Shaping a minibinder to the sheet of an NTF2-like protein

The target is a bacterial protein of the nuclear transport factor 2 family. Its site is a stretch of beta sheet where nonpolar side chains lie among charged ones.

Target sequence: MGRNGAHLEGVCRGARSVSFYDLLQRLVDAWHAGDAGGAAALFAQDAVYREPGREPLRGRAAIRDFMREFFANGSAVRVVVGDVLVDGETAFVAFTFAMRGEGGAPRQTMEMGALVRFGEGYITEWREYRG

Starting minibinder: SEEFEAEFEEFLDSDDDDEEERKERMKEMLKAIREYVEENGLKSKSIRFLLYWLEFAADDDDWDVFRKLVKMAKRQIKKAAKKKQ

The 85-residue binder lays its third and fourth helices over the target's L85, F92, L115 and Y129, with D83, D87, E111 and R127 around them. Each design edits the incumbent, the best binder so far, and is compared with it. Every structure and binding effect here is computed, not measured, and may be mistaken.

The first design makes S46N, F49K and L50M in helix 3 and is predicted to bind more weakly. No reliable placement emerges. In the incumbent, S46 hydrogen-bonds to the target's D83, while F49 and L50 cover its F92. Putting a charge on that nonpolar surface is a plausible cost, though the edits cannot be separated.

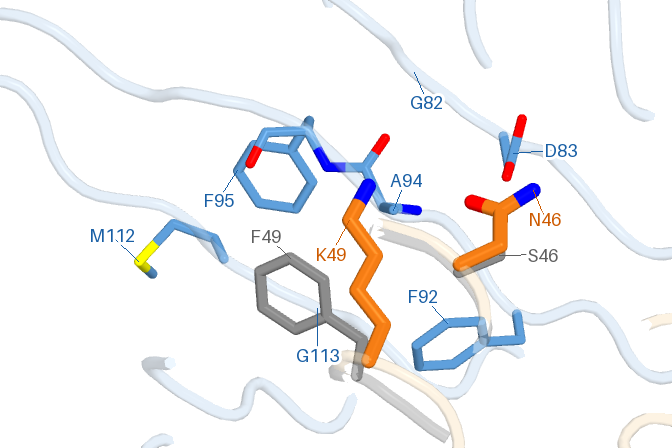
F49K and S46N overlaid on the earlier pose near the target's D83, F92 and M112, with old side chains gray, new ones orange and target residues blue. The close-ups each come from a single predicted structure, whose polar contacts are dashed; the discussion ignores those that don't recur across predictions.

With Y52G and K71E, predicted binding is weaker and the pose uncertain. Glycine removes the ring that rests on the target's Y129 and tends to loosen a helix. Glutamate turns helix 4's salt bridge with the target's D87 into a possible repulsion.

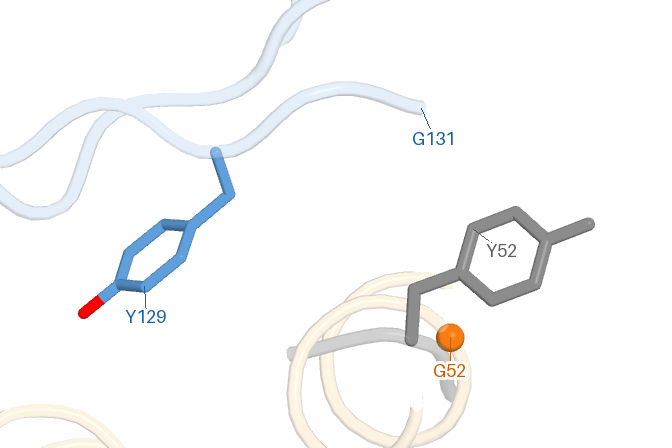
Y52G beside the target's Y129 and G131.

R48E and L50Y also give a binder expected to hold more weakly, with no settled position. R48 pairs with the target's E111, which an acid would likely repel, and tyrosine may crowd the spot where leucine meets the target's F92.

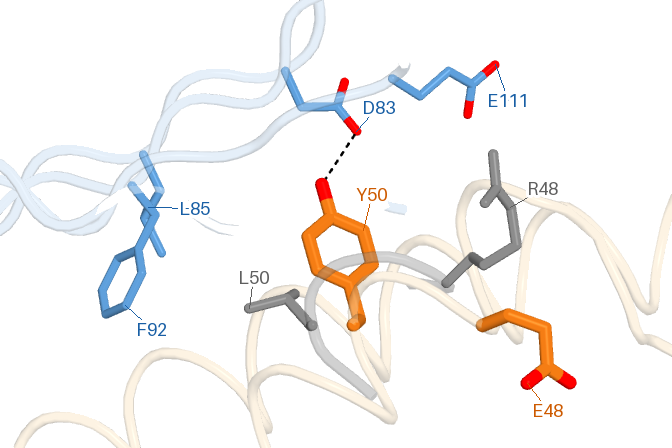
L50Y and R48E with the target's D83, L85, F92 and E111.

Next come W53Y, D62E and R67K, and the design is predicted to bind far more tightly. In helix 3, tryptophan lies against the target's L115 and R127 through Y129. Tyrosine keeps L115 and Y129, reaches F92, G113 and A114, and hydrogen-bonds to the backbone of G113, L115, R127 and Y129. A slimmer ring with a hydroxyl seems to suit a place where main-chain polar groups are within reach.

The binder's loop residue E62 also gains a salt bridge to the target's R127, while position 67 has no lasting contact before or after. Credit belongs to the set, and all three edits pass into the new incumbent.

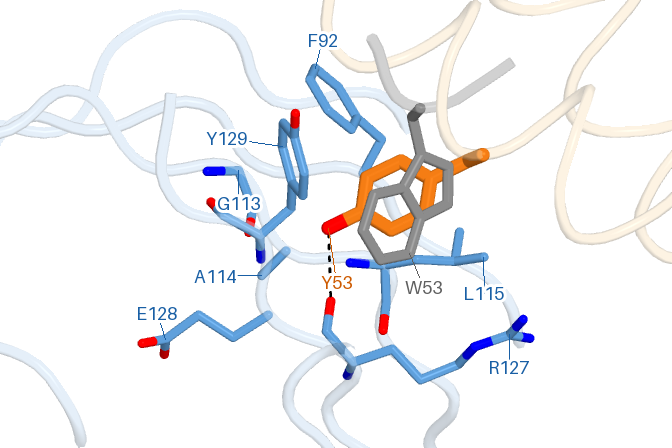
W53Y among the target's F92, G113, A114, L115, R127 and Y129.

D16L with M72I makes predicted binding much weaker and leaves the docking unresolved. D16 is a loop residue with no regular target contact, but M72 in helix 4 spreads across the target's L85, V86, T90 and A91. Shorter, branched isoleucine may be unable to follow that surface.

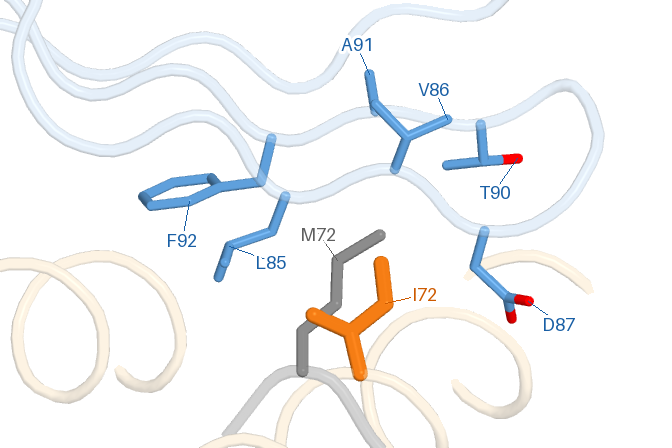
M72I facing the target's L85, V86, T90 and A91.

F49Y, F56L and E62D together leave predicted binding about the same. Y49 keeps most of phenylalanine's footprint and hydrogen-bonds to the backbone of the target's E111. L56 meets the target's R127, and D62 switches its salt bridge from R127 to R117. Meanwhile, the binder's K68 loses its hydrogen bond to the backbone of the target's D87. The gains and losses may cancel, and the incumbent stays.

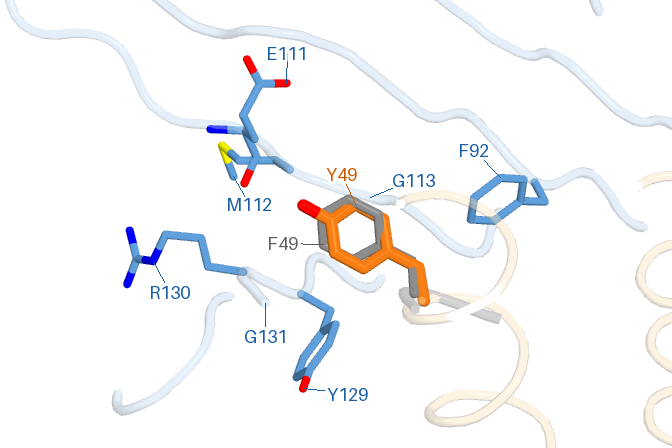
F49Y against the target's F92, E111, M112, G113 and Y129.

A design with F49S, K68R and M72K is expected to bind much more weakly. Its placement is unclear. Serine cannot span the target's F92, M112 and Y129 as F49 does, and lysine brings charge to M72's largely nonpolar seat. Arginine keeps K68's charge but may fit differently against the target's D87 and T90.

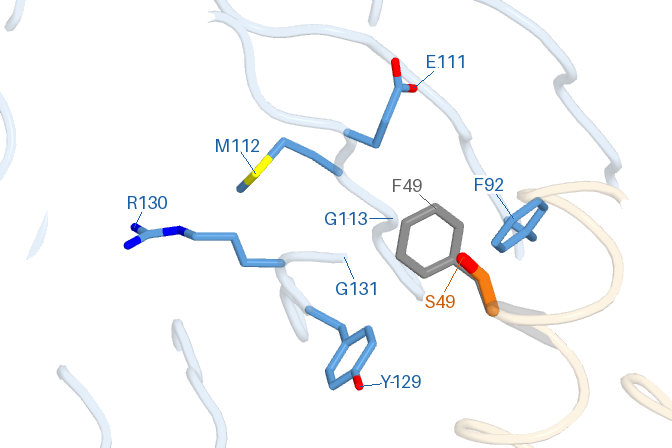
F49S superimposed on the earlier pose, near the target's F92, M112 and Y129.

For Y52W and L69M, the prediction is much weaker binding, without a dependable pose. Y52 touches the target's Y129, and L69 in helix 4 touches its L115. Both replacements are hydrophobic too, so shape may be the trouble, but the contacts do not settle it.

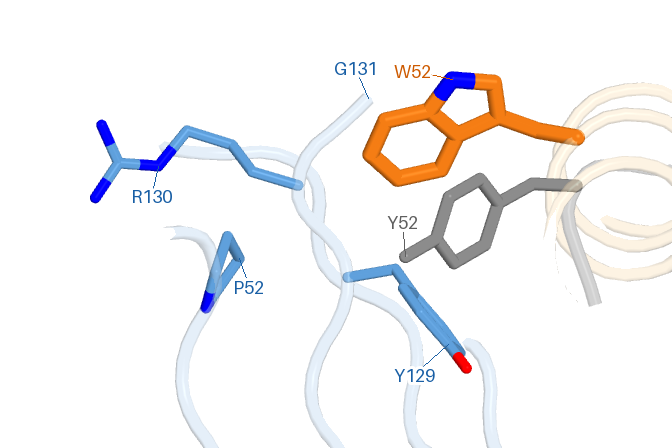
Y52W near the target's P52 and Y129.

Combining K45I, V65I and K71P weakens predicted binding sharply, and no clear complex forms. The lysines can no longer pair with the target's E111 and D87, and proline probably disrupts helix 4. V65 only grazes the target's L115 and R117, so its part is hard to judge.

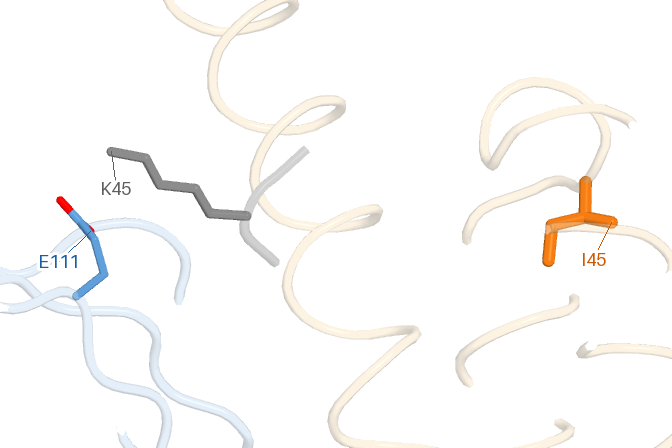
K45I set on the earlier pose beside the target's E111.

Y53T, F56Q and K71R yield a design predicted to bind far more weakly. T53 still touches the target's L115 and Y129, but loses F92, G113, A114 and tyrosine's backbone hydrogen bonds. Q56 picks up the target's Y129, and R71 preserves the bridge to its D87, so the short reach of threonine is the likeliest explanation.

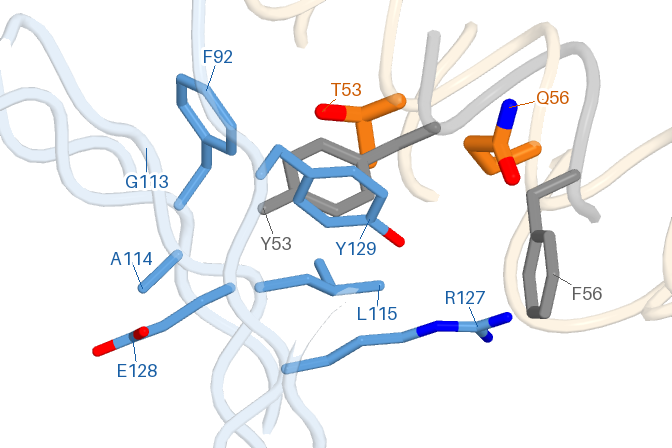
Y53T and F56Q with the target's F92, L115, R127 and Y129.

With Y53W, E62V and L69F, binding is again computed to be much weaker. The model cannot place this binder with confidence. Tryptophan gives up the tyrosine hydroxyl, valine cannot pair with the target's R127, and phenylalanine adds bulk at its L115. Two enlarged side chains may be competing for the same space.

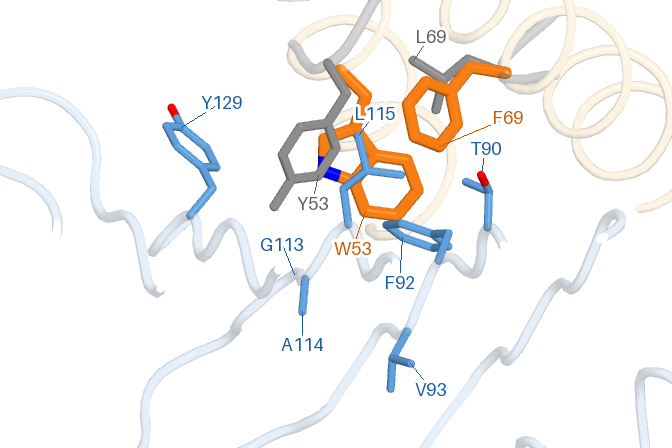
Y53W and L69F mapped onto the earlier pose around the target's F92, L115 and Y129.

The helix 3 pair Y52K and A57V is predicted to bind more tightly. Lysine keeps contact with the target's Y129, plausibly through its long carbon chain, and valine brushes L115 and R127 where alanine made no lasting contact. The binder's F56 now settles against the target's P52 and Y129. Its Y53 gains contact with the target's R127 but loses the hydrogen bond to L115. The helix may simply sit more snugly, and both edits join the incumbent.

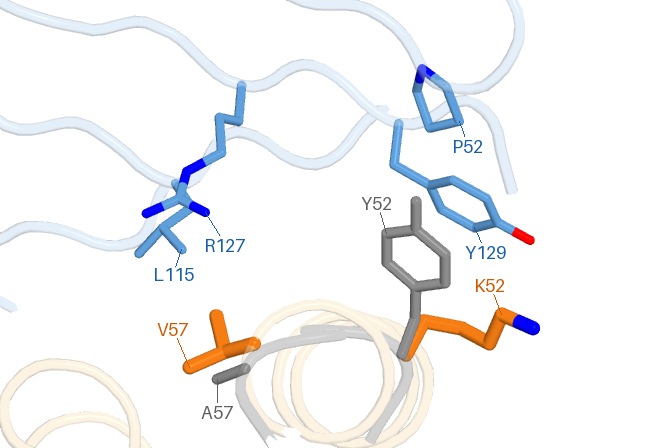
Y52K and A57V beside the target's P52, L115, R127 and Y129.

Predicted binding becomes much weaker with F49V, M72I and R75K. Of F49's broad patch on the target, V49 retains only F92. I72 touches the target's L85 and F92 but lets go of V86, D87 and A91. The binder shifts, and although K75 in helix 4 pairs with the target's D87, K45 loses its bridge to E111. Short, branched side chains seem to cover this sheet poorly.

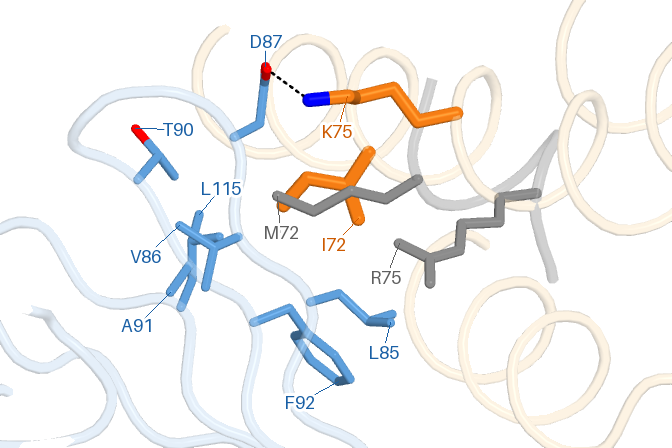
M72I and R75K near the target's L85, V86, D87 and F92.

F56I, K68R and M72R produce a binder expected to hold far more weakly, in no well-defined orientation. Isoleucine removes the ring lying against the target's P52 and Y129. The arginines place bulky charged groups side by side on helix 4, which may be awkward near the target's L85 even with acidic D87 close by.

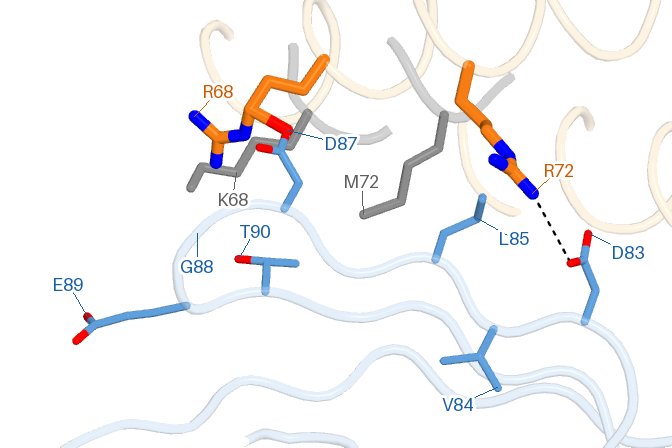
M72R and K68R opposite the target's L85, D87 and T90.

Under S46R, D60F and K79F, the computed interaction is much weaker and the pose is in doubt. Both S46 and helix 4's K79 engage the target's D83. Arginine offers a suitable charge but may be too large for serine's place, and F79 cannot form a salt bridge. F60 replaces an acid that skims the target's R50 and R127.

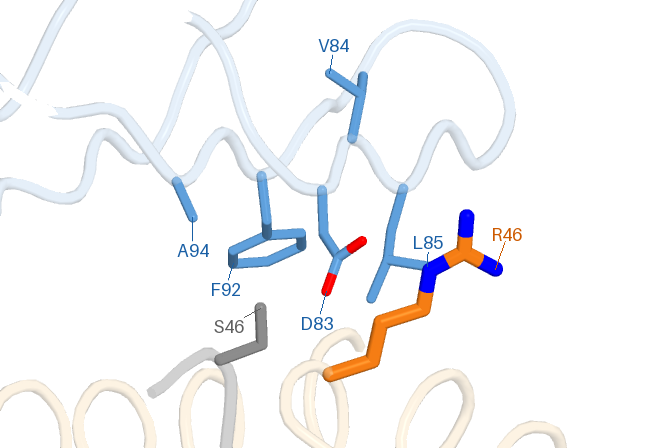
S46R by the target's D83, L85 and F92.

A design carrying E28K, F49V and K52Y is predicted to bind much more weakly. The binder slides, leaving V49 on the target's L85 and F92. Y52 leaves the target's Y129 for the region F49 used to cover, and hydrogen-bonds to the backbone of F95 and M112. Those bonds apparently do not repay the move, which breaks the binder's K45 from the target's E111. Position 28, in helix 2, has no steady contact either way.

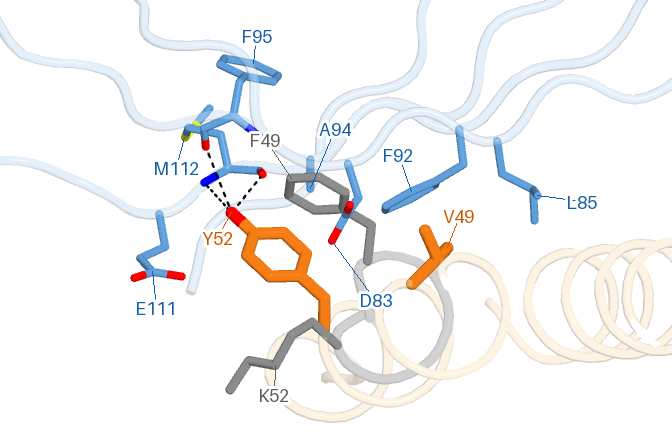
F49V and K52Y near the target's L85, F92 and M112, with the old binder overlaid on the new pose.

V65A and K79P lead to far weaker predicted binding and an undetermined pose. Alanine shortens a side chain that only lightly meets the target's L115, R117 and R127. Proline removes the bridge to the target's D83 and may distort the end of helix 4.

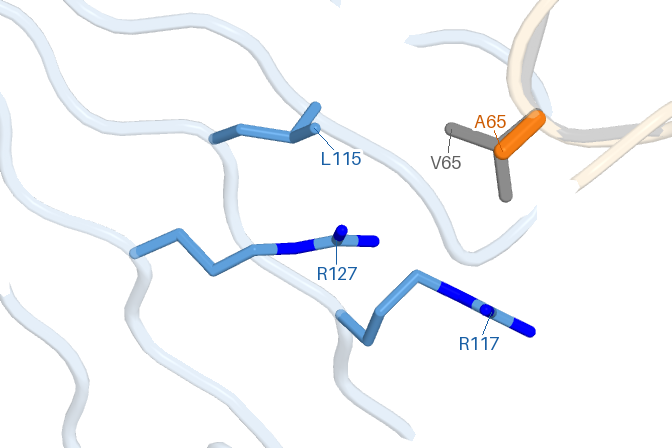
V65A placed on the earlier pose near the target's L115, R117 and R127.

With K45N, E62P and K71F, the binder is expected to bind much more weakly. No trustworthy arrangement appears. Each edit removes a salt bridge, to the target's E111, R127 and D87 respectively, which suggests that these outer charges matter collectively.

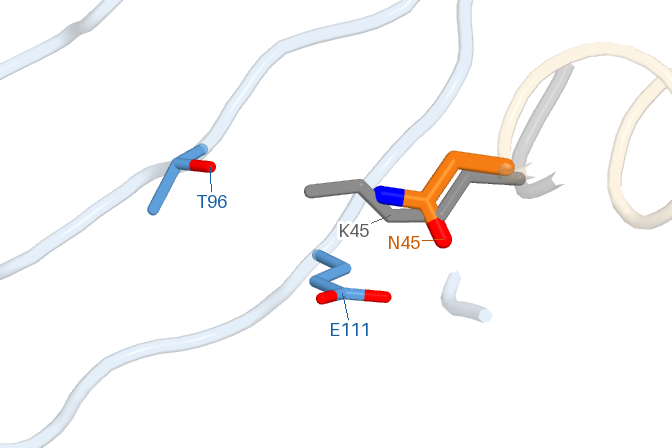
K45N next to the target's T96 and E111.

K45N, K68N and M72V give weaker predicted binding. The binder moves, and N45 trades the target's E111 for a backbone hydrogen bond to D83. N68 still hydrogen-bonds to the target's D87 but leaves T90, and V72 keeps only L85. The binder's K52 also comes off the target's Y129. The shorter side chains seem less able to hold the incumbent's position.

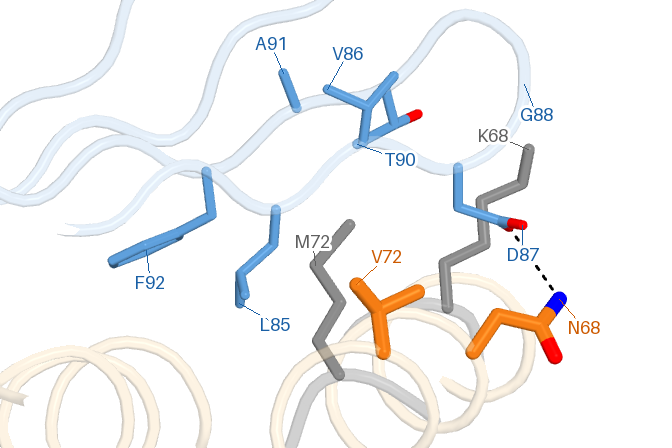
M72V and K68N across from the target's L85, D87 and T90.

The best design overall carries Y52K, W53Y, A57V, D62E and R67K. It is predicted to bind far more tightly than the start, with a confidently modelled interface.

Final minibinder: SEEFEAEFEEFLDSDDDDEEERKERMKEMLKAIREYVEENGLKSKSIRFLLKYLEFVADDDEWDVFKKLVKMAKRQIKKAAKKKQ

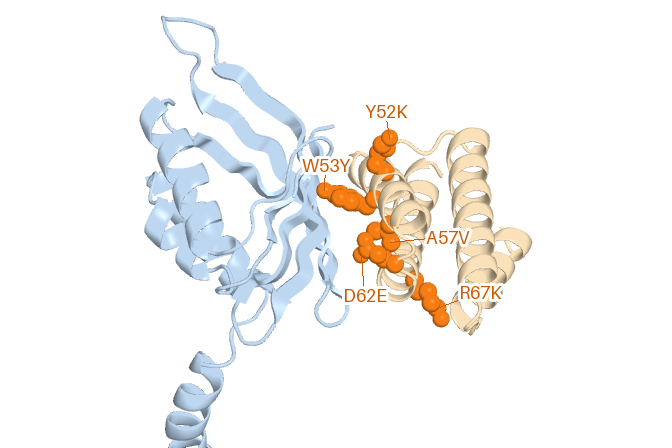
The final complex, with the target pale blue, the binder pale orange and side chains that differ from the start as orange spheres.

Because the edits came in groups, the lessons for single positions are inferences. The predictions favor two aromatic anchors on helix 3: phenylalanine, or perhaps tyrosine, at 49 over the target's F92 and M112, and tyrosine at 53, which combines nonpolar contact with hydrogen bonds to the target's backbone. Around them, the binder's K52 and F56 meet the target's Y129, with V57 nearby. Its L50 and L69 cover the target's F92 and L115, and its flexible M72 stretches across L85 to A91.

At the rim, the predictions favor a small serine at 46 by the target's D83, lysines at 45, 68, 71 and 79 facing its E111, D87 and D83, and an acid at 62 toward its R127 or R117. They argue against shrinking 49 or 53, putting branched or charged side chains at 72, placing proline in helix 4, and stripping away the salt bridges around the nonpolar center.